Designing a minibinder against a bacterial MmcQ/YjbR family protein

A methionine stood out at this site, a greasy side chain on a helix otherwise rich in acidic residues. It belonged to the target, a bacterial DNA-binding protein of the MmcQ/YjbR family. The structures and effects described here all came from a prediction model and may not reflect real binding.

Target sequence: MPLSFADVREMALALPGVGEGTSYGTPALKLGKKMLARLKEDGETLVIKLGFDERDMLMEAAPESFFITEHYRAYPYVLVRLAHVHPPTLRRLIEQAWREAAPKRLLQAFEGRGSASPKAGAAPLRRSRVRRPCAG

Starting binder, 68 residues: RRLLRIYKGMNMSPPQFILYMLEIFMARRRRRRRRRRRRRRRKGLKAAEEDEDEEEDADAEEAEKAAQ

The predicted pose of the binder on its target:
């Protein structure tokens, strides 16, 4: 079954801190100010942040699903044809983009949640809130 | 880069190979982040850590502009 942006949204919003916005008039998925992915104007191509080595591997292994244009050669992004991409592969790519953008605190919380110990409430149990409006 | 040569030797489907290679790349990036963190801690500069976060934000914004 071909994927759509609705599937991308579902996968991304399941990750901590991910929100939806727009970028250049199309939907985008972001972590704070960092864009993880956005839909191209054709409604069928996803732009997703990915390292150069990973991008080269994907385009070699599955050129029907992954490509770039000349514009992207110098930037760490890959274009994904949602109708052709293997869904588990896309899910992994979304998670990887999130991991590369996430600060250490968020990564540690996410990885702790994935361990054998479900301690989702541990952090909120802190009694005092330390506010540092001028953290140096 | 000879990824297809390695792939042929592993008797995997293309989606299996891709998922396998993505795990390898992710593990390598995790090791590099840990090394950078240890070097920054030895210098004792919390400000350097904040500067690195701002640099990543600027790179993302630059890449977003290029992704138009």
């Amino acid at each position: 079954m071909p994927l759509s942006f609705a599937d991308v949204r579902e996968m991304a919003l399941a990750l901590p801190g991910v929100g939806e916005g727009t970028s250049y008039g199309t939907p985008a998925l972001k972590l704070g100010k960092k864009m993880l992915a956005r839909l191209k104007e054709d409604g069928e191509t996803l732009v997703i942040k990915l390292g150069f080595d990973e991008r080269d591997m994907l385009m070699e292994a599955a050129p029907e699903s992954f490509f770039i244009t000349e514009h992207y050669r110098a930037y760490p992004y890959v274009l994904v044809r949602l109708a052709h991409v293997h869904p588990p592969t896309l899910r992994r790519l979304i998670e990887q983009a999130w991991r590369e953008a996430a600060p250490k605190r968020l990564l540690q919380a996410f990885e702790g949640r994935g361990s054998a110990s479900p301690k989702a409430g541990a952090a909120p149990l802190r009694r005092s809130r330390v506010r540092r409006p001028c953290a140096g | 880069r000879r990824l297809l040569r390695i792939y042929k030797g592993m008797n995997m489907s293309p989606p299996q190979f891709i998922l396998y290679m993505l795990e390898i790349f992710m593990a390598r990036r995790r090791r590099r982040r840990r090394r950078r963190r240890r070097r920054r801690r030895r210098k004792g500069l919390k400000a350097a850590e904040e500067d690195e976060d701002e640099e990543e934000d600027a790179d993302a914004e630059e890449a977003e502009k290029a992704a138009q």

That methionine was the target's M57. The binder's second helix lay across it, touching it with F17, I18, M21, L22 and F25, and reached a neighboring target helix bearing R92. The binder's N-terminus sat near the target's D53 and E60, and its fourth helix near the target's Y24 and Y75. Each design below was made from the incumbent, the best design up to that point, and compared with it. Swaps always refer to binder positions.

1. The first design combined L19F, F25L, R37Q and E62Q. L19 had rested on the target's P88 and R92, and F25 on its D53, E54 and M57. R37 had sat near the like charge of the target's K104, and E62 against its Y75. Swapped into the incumbent, these changes were predicted to impair binding. No reliable pose emerged, so there were no new contacts to inspect and no way to single out a swap. The starting design stayed.

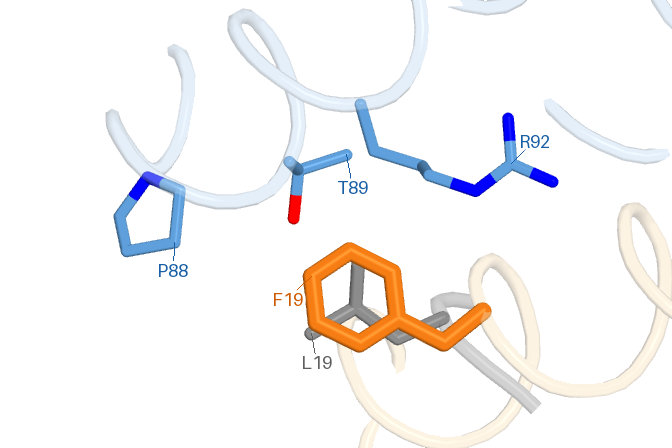
The L19F swap beside the target's P88, T89 and R92, with the old side chain in gray, the new one in orange and target residues in blue. Throughout, dashed lines are the polar contacts of just the one model drawn; the description keeps to bonds found in a majority of the models.

2. Next came M26F alone, in the second helix, where the methionine had leaned on the target's R99. My read of the prediction was a large gain in affinity. The pose shifted, and F26 settled against the target's L50, E54, R92 and Q96. The binder's L19 added the target's T89, L22 added its L58, and R32 formed a salt bridge with its D53, although L4 and I18 gave up some packing. A flat, rigid ring probably filled the space between the two target helices better than a flexible methionine, since even polar residues offer carbon stems to pack against. This design became the incumbent.

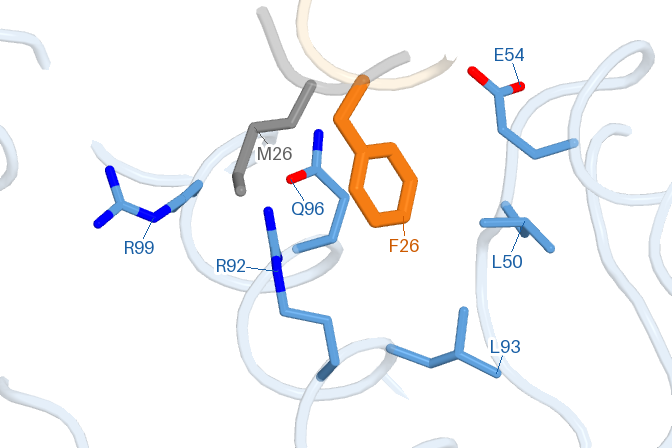
M26F with the target's L50, E54, R92, L93, Q96 and R99.

3. F26L was paired with K65Y. F26 had occupied the pocket formed by the target's L50, E54, R92 and Q96, while K65, in the fourth helix, had lain on the target's Y24. What this variant did to predicted binding was reduce it. L26 turned to the target's R99, as methionine had, and Y65 only grazed its Y24 and H71. The pose moved, and the contacts gained by the binder's L19, L22 and R32 in design 2 disappeared. Loss of the ring was a plausible cause, though K65Y could have contributed. Neither swap was kept.

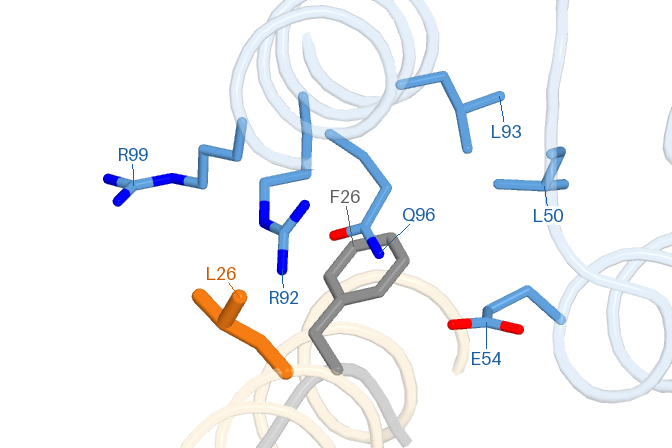
F26L with the target's L50, E54, R92, L93, Q96 and R99.

4. This design carried L19F, L22Q, R29L and R32A. L19 had touched the target's P88, T89 and R92, and L22 its M57, L58 and L93. R29 and R32 had formed salt bridges with the target's E100 and D53, respectively. Introduced into the incumbent, the set was expected to impair binding severely, and it was discarded. The model could not place the binder with confidence. Putting a polar amide in a hydrophobic patch while removing salt bridges was likely costly. L19F had now appeared in both designs lacking a dependable pose, but never alone.

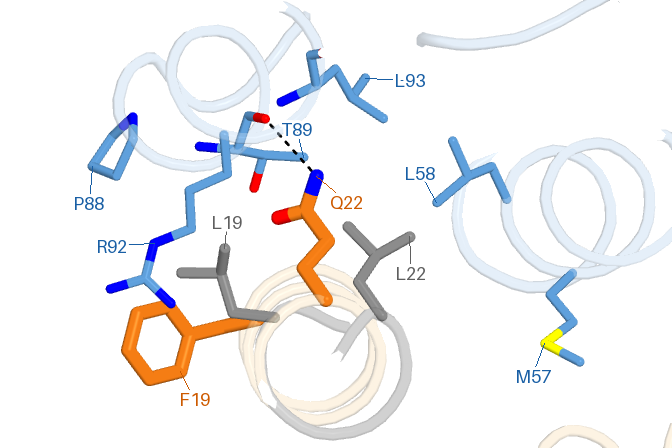
L22Q and L19F with the target's M57, L58, P88, T89, R92 and L93.

5. E23D shortened an acidic side chain that had both packed against the target's R92 and formed a salt bridge with it. I read the computed result as a probable loss in affinity. D23 kept the bridge but lost the packing. The binder's L3 and E64 gained backbone hydrogen bonds to the target's E60 and Y24, evidently without compensating. Glutamate's extra methylene seemed to matter, and aspartate is also a poorer helix former. E23 stayed.

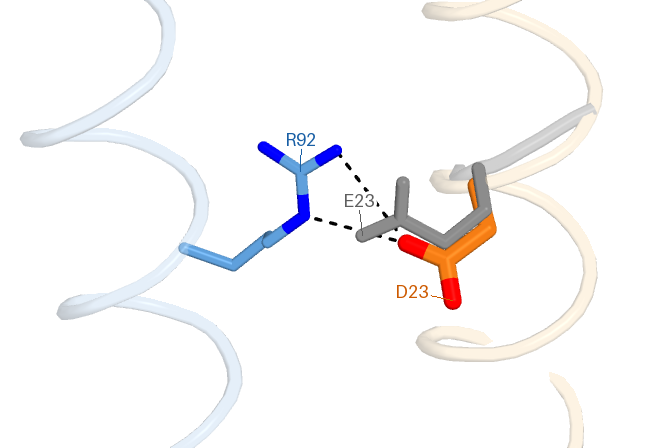
E23D with the target's R92.

6. L3F, F25Y, R32I and K65N went in together. L3, in the first helix, had touched the target's M57, and F25 its D53, E54 and M57. R32 had paired with the target's D53, and K65 had lain on its Y24. The modelled effect on binding was essentially nothing. In a shifted pose, F3 moved onto the target's E60 and A61, and Y25 kept the old ring's partners. I32 had no steady partner, and N65 only brushed the target's Y24. The R32 bridge therefore looked dispensable, unless other changes masked its loss. The incumbent stood.

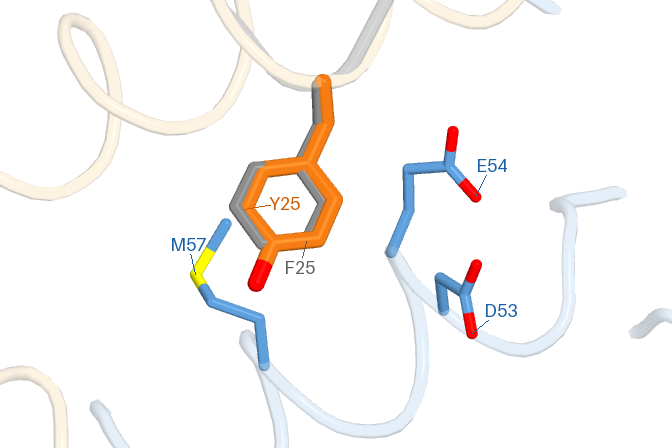
F25Y with the target's D53, E54 and M57.

7. F26W put a larger ring where phenylalanine had met the target's L50, E54, R92 and Q96. Swapped into the incumbent, it impaired predicted binding. W26 hydrogen-bonded to the target's E54 and packed against E54, R92, L93 and Q96, but it missed L50. The pose shifted and the binder's R32 lost its salt bridge. The indole was probably too bulky to sit as the phenyl ring had, and the new hydrogen bond did not make up for that. F26 was retained.

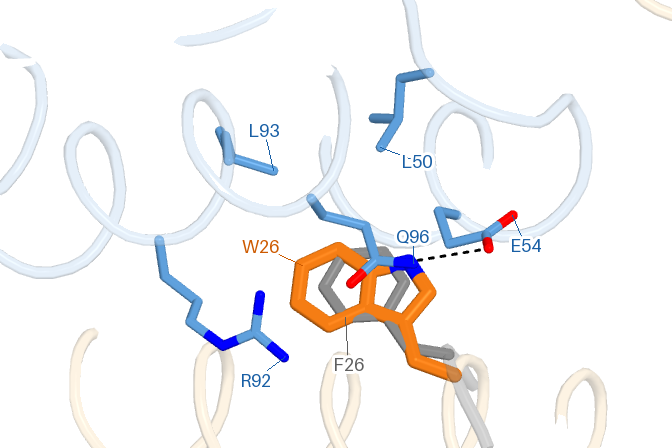
F26W with the target's L50, E54, R92, L93 and Q96.

8. E49D and D59M altered the third and fourth helices. E49 had made no lasting contact, and D59 had only skimmed the target's Y75. My reading of the model was probably no real difference in affinity. D49 remained unengaged, while M59 packed on the target's Y75 and P76. Methionine suits such nonpolar rings, but this patch away from the main interface apparently added little. Neither swap was adopted.

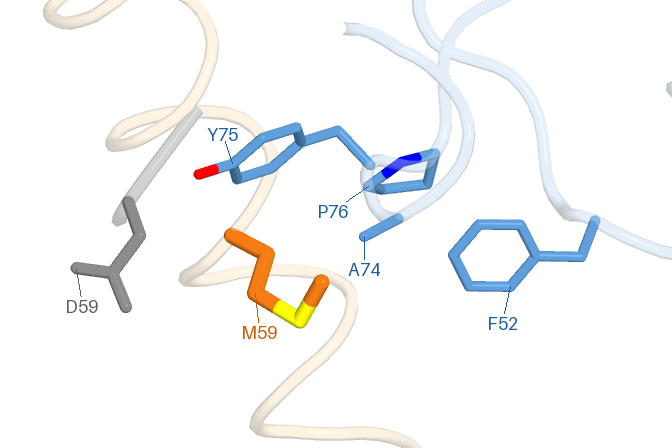
D59M with the target's F52, A74, Y75 and P76, the old binder laid onto the new pose.

9. F26D came with R37N, D57M and A60V. F26 had filled its pocket beside the target's L50. The binder's R37 had grazed the target's K104, D57 had no steady partner, and A60 had grazed the target's M35 and Y77. What the variant did to expected binding was reduce it sharply, so it was dropped. D26 left the pocket and scarcely reached the target's R99, and the other new residues made faint contact or none. The pose shifted, again undoing the gains of the binder's L19, L22 and R32. F26D was the likeliest cause, since a small carboxylate is costly to bury, especially beside the target's E54, but it was not tested alone.

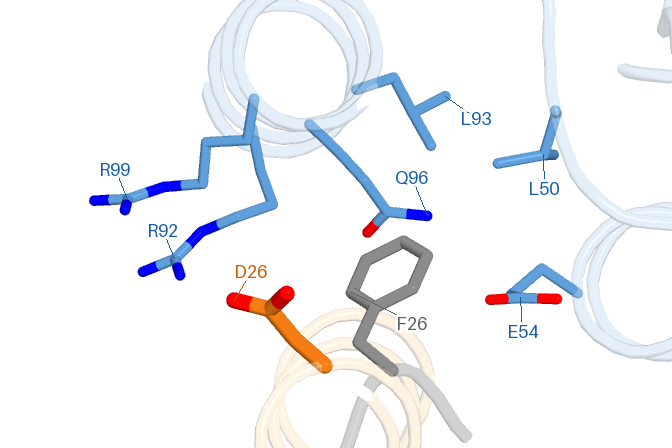
F26D with the target's L50, E54, R92, L93, Q96 and R99.

10. K65R exchanged one basic residue for another where lysine had lain against the target's Y24. In the incumbent, this change did not alter predicted binding. R65 kept the packing and added a backbone hydrogen bond to that tyrosine, which the binder's Q68 now touched too. Either long, positive side chain can lie along an aromatic ring, which may explain the tie. K65 remained.

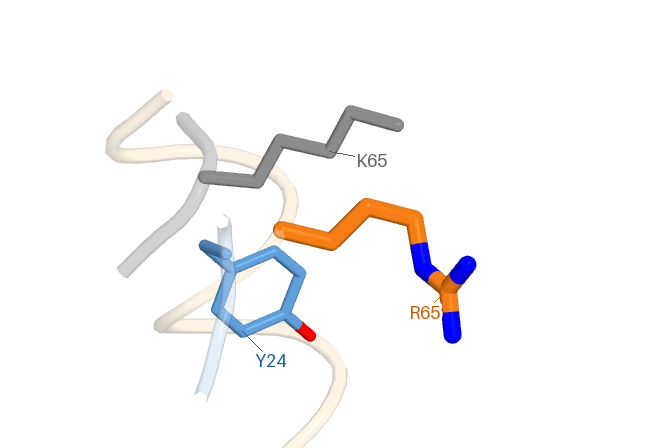
K65R with the target's Y24.

11. L19P and F25L both changed the second helix. L19 had packed on the target's P88, T89 and R92, and F25 on its D53, E54 and M57. I took the prediction as a probable loss in affinity. P19 held no steady contact, and L25 kept the target's E54 and M57 but not D53. The pose shifted, bringing the binder's P14 and F17 onto the target's A61. Proline was the natural suspect, because it lacks both leucine's reach and the backbone NH that a helix uses for hydrogen bonding. The pair was set aside.

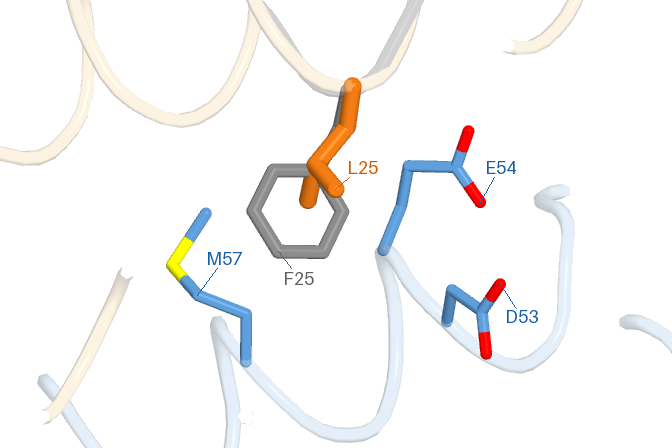
F25L with the target's D53, E54 and M57.

12. F25L was then made alone, removing the ring that had touched the target's D53, E54 and M57. Its computed effect on binding was essentially nothing. L25 again held the target's E54 and M57, and the binder's L22 picked up E54 as well. A medium-sized hydrophobic side chain seemed sufficient here, which pointed to L19P as the source of the loss in design 11. The incumbent was unchanged.

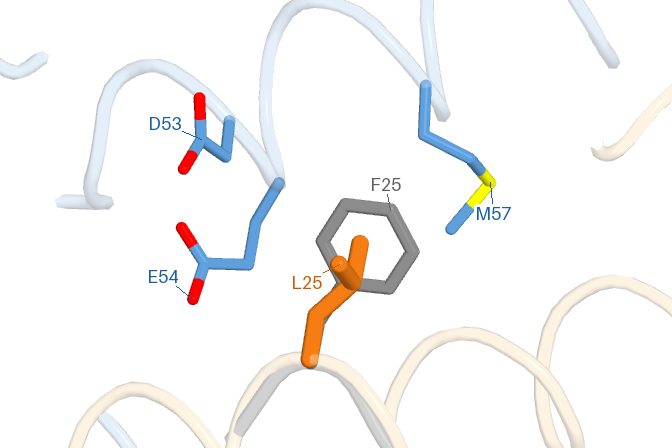
F25L as a single swap, with the target's D53, E54 and M57.

13. R1N, P14L, E55L and E62A were tried together. R1 had lightly touched the target's E60, and the other three had no steady partners. Swapped into the incumbent, the set boosted predicted binding. N1 still only grazed the target's E60, L14 brushed its A61, and L55 and A62 stayed unengaged. The contacts did not explain the gain. Leucine and alanine favor helices, so a steadier binder fold was possible, but no single swap could be credited. All four were carried into the new incumbent.

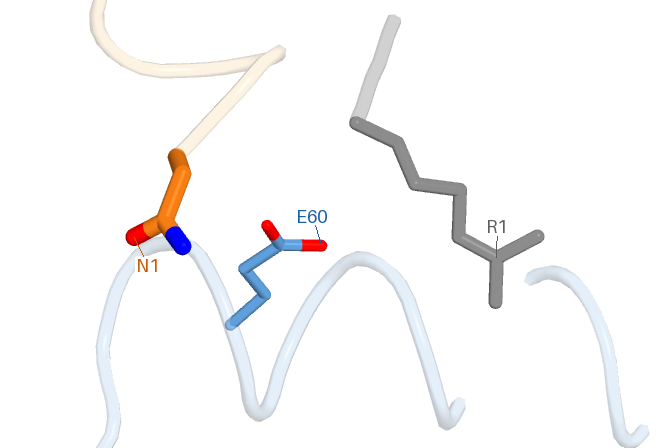
R1N with the target's E60, the old binder laid onto the new pose.

14. F26V placed a short, branched side chain where the ring had contacted the target's L50, E54, R92 and Q96. My read on the modelled affinity was probably a loss. V26 reached only the target's Q96. The pose shifted, and the binder's R29 moved its salt bridge from the target's E100 to E54. Being hydrophobic was apparently not enough without the length and shape to fill the pocket. Phenylalanine was kept.

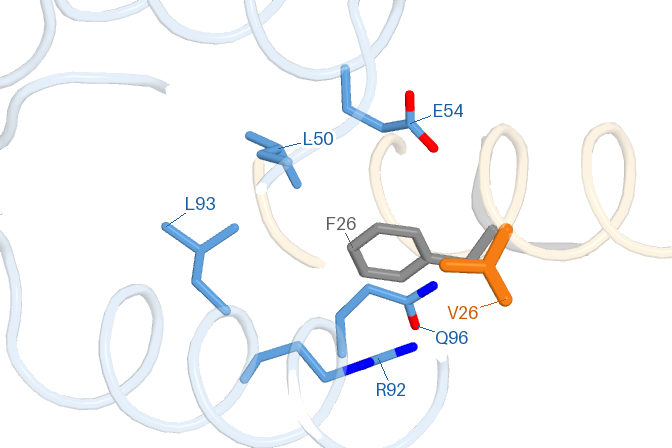
F26V with the target's L50, E54, R92, L93 and Q96.

15. This design held R2N, L3M, D53W and D57E. R2 had grazed the target's E60, and L3 had packed on its M57 and E60. The binder's D53 had no steady partner, and its D57 had touched the target's K34. The variant did essentially nothing to predicted binding. N2 still grazed the target's E60, M3 kept only its M57, W53 reached its E100, and the binder's E57 lost contact. Small gains and losses at the margins may have cancelled. None of these swaps went forward.

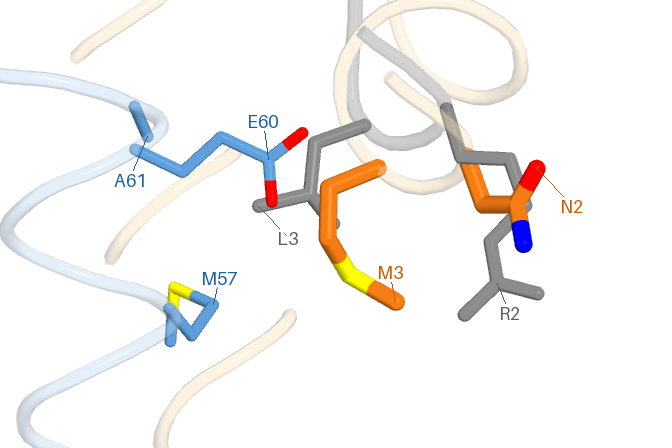
L3M and R2N with the target's M57, E60 and A61.

16. L3Y was combined with F25L. L3 had packed on the target's M57 and E60, and F25 on its D53, E54 and M57. Placed in the incumbent, the pair was expected to boost binding. Y3 kept both partners and added a backbone hydrogen bond to the target's E60. The binder's L4 gained a similar bond and packed on the target's E60 and A61, while L25 held its E54 and M57. Because F25L alone had been neutral in an earlier incumbent, tyrosine was the likelier contributor, perhaps by seating the first helix more snugly. This became the incumbent, with both swaps.

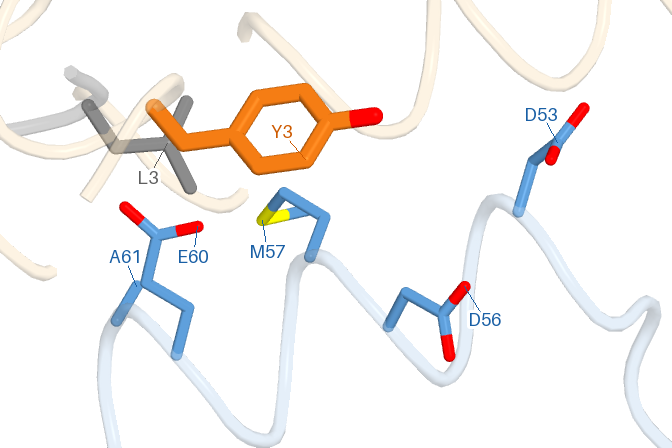
L3Y with the target's D53, D56, M57, E60 and A61.

17. R2D, L25N, F26K and E64L followed. R2 had made a backbone hydrogen bond to the target's E60, L25 had packed on its E54 and M57, F26 had filled the pocket, and E64 had brushed the target's M35. I read the prediction as a large loss in affinity. In a shifted pose, K26 sat near the like charge of the target's R99 and N25 lost its M57. D2 only grazed the target's E60, and L64 its Y24. Making neighboring hydrophobic residues polar probably did much of the damage, though the shares could not be separated. The incumbent stayed.

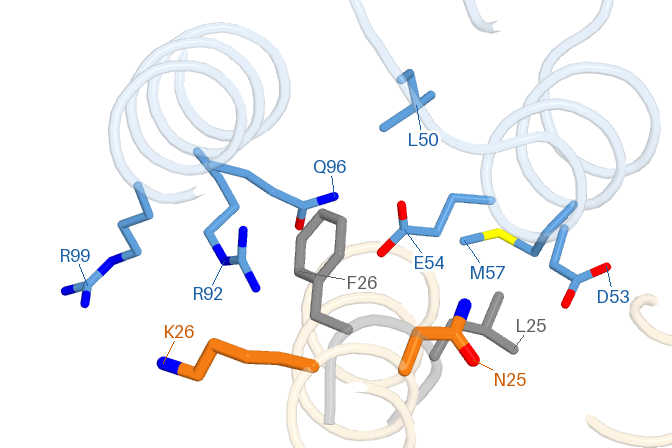
F26K and L25N with the target's L50, D53, E54, M57, R92, Q96 and R99.

18. R32S, R33K, A62W and A67I were introduced together. R32 and R33 had formed salt bridges with the target's D53 and E100, respectively, and neither alanine had a steady partner. The effect on modelled binding was essentially nothing. The pose shifted, S32 lost its bridge, and K33 kept the one to the target's E100. W62 skimmed the target's Y75, while I67 packed on its M35, R38, V47 and Y77. As in design 8, new packing by the fourth helix brought no net benefit, though here it may have offset the lost bridge. These swaps were not kept.

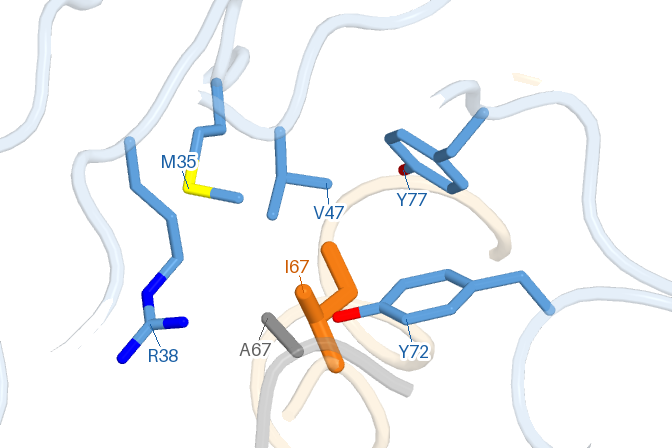
A67I with the target's M35, R38, V47, Y72 and Y77.

The best design overall was design 16, carrying R1N, L3Y, P14L, F25L, M26F, E55L and E62A. It was predicted to bind far better than the start, with a confidently modelled interface.

Final binder: NRYLRIYKGMNMSLPQFILYMLEILFARRRRRRRRRRRRRRRKGLKAAEEDEDELEDADAEAAEKAAQ

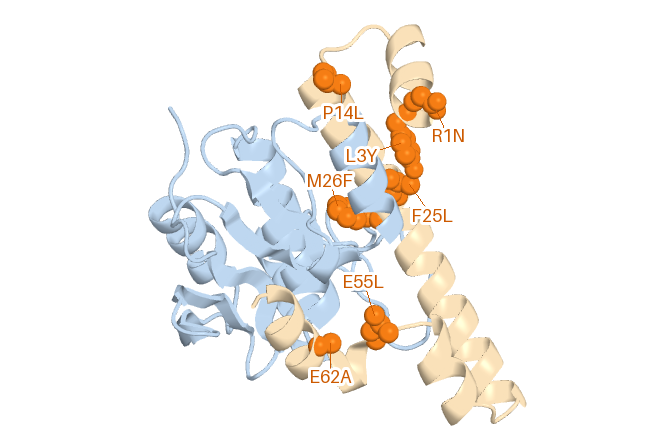
The whole final complex, with the target in pale blue, the binder in pale orange and the side chains that differ from the start as orange spheres.

Above all, the predictions favored phenylalanine at binder position 26, in the pocket formed by the target's L50, E54, R92 and Q96. Methionine, tryptophan and valine all fared worse there, as did designs containing leucine, aspartate or lysine. The favored interface also covered the target's M57 and its neighbors with the binder's hydrophobic I18, M21 and L22, plus leucine or an aromatic ring at 25. It kept L19 against the target's P88 and R92, and probably benefited from tyrosine at 3 beside the target's M57 and E60.

Around that core, the predictions preferred glutamate to aspartate at binder position 23, facing the target's R92. The binder's positive R29 and R33 paired with the target's E100, while the bridge from R32 to the target's D53 seemed optional. Extra packing by the fourth helix earned no clear reward. The changes to avoid, by these predictions, were any replacement of F26, proline at 19 and, on the weaker evidence of combined swaps, phenylalanine at 19 or small polar and amide side chains at 22 and 25.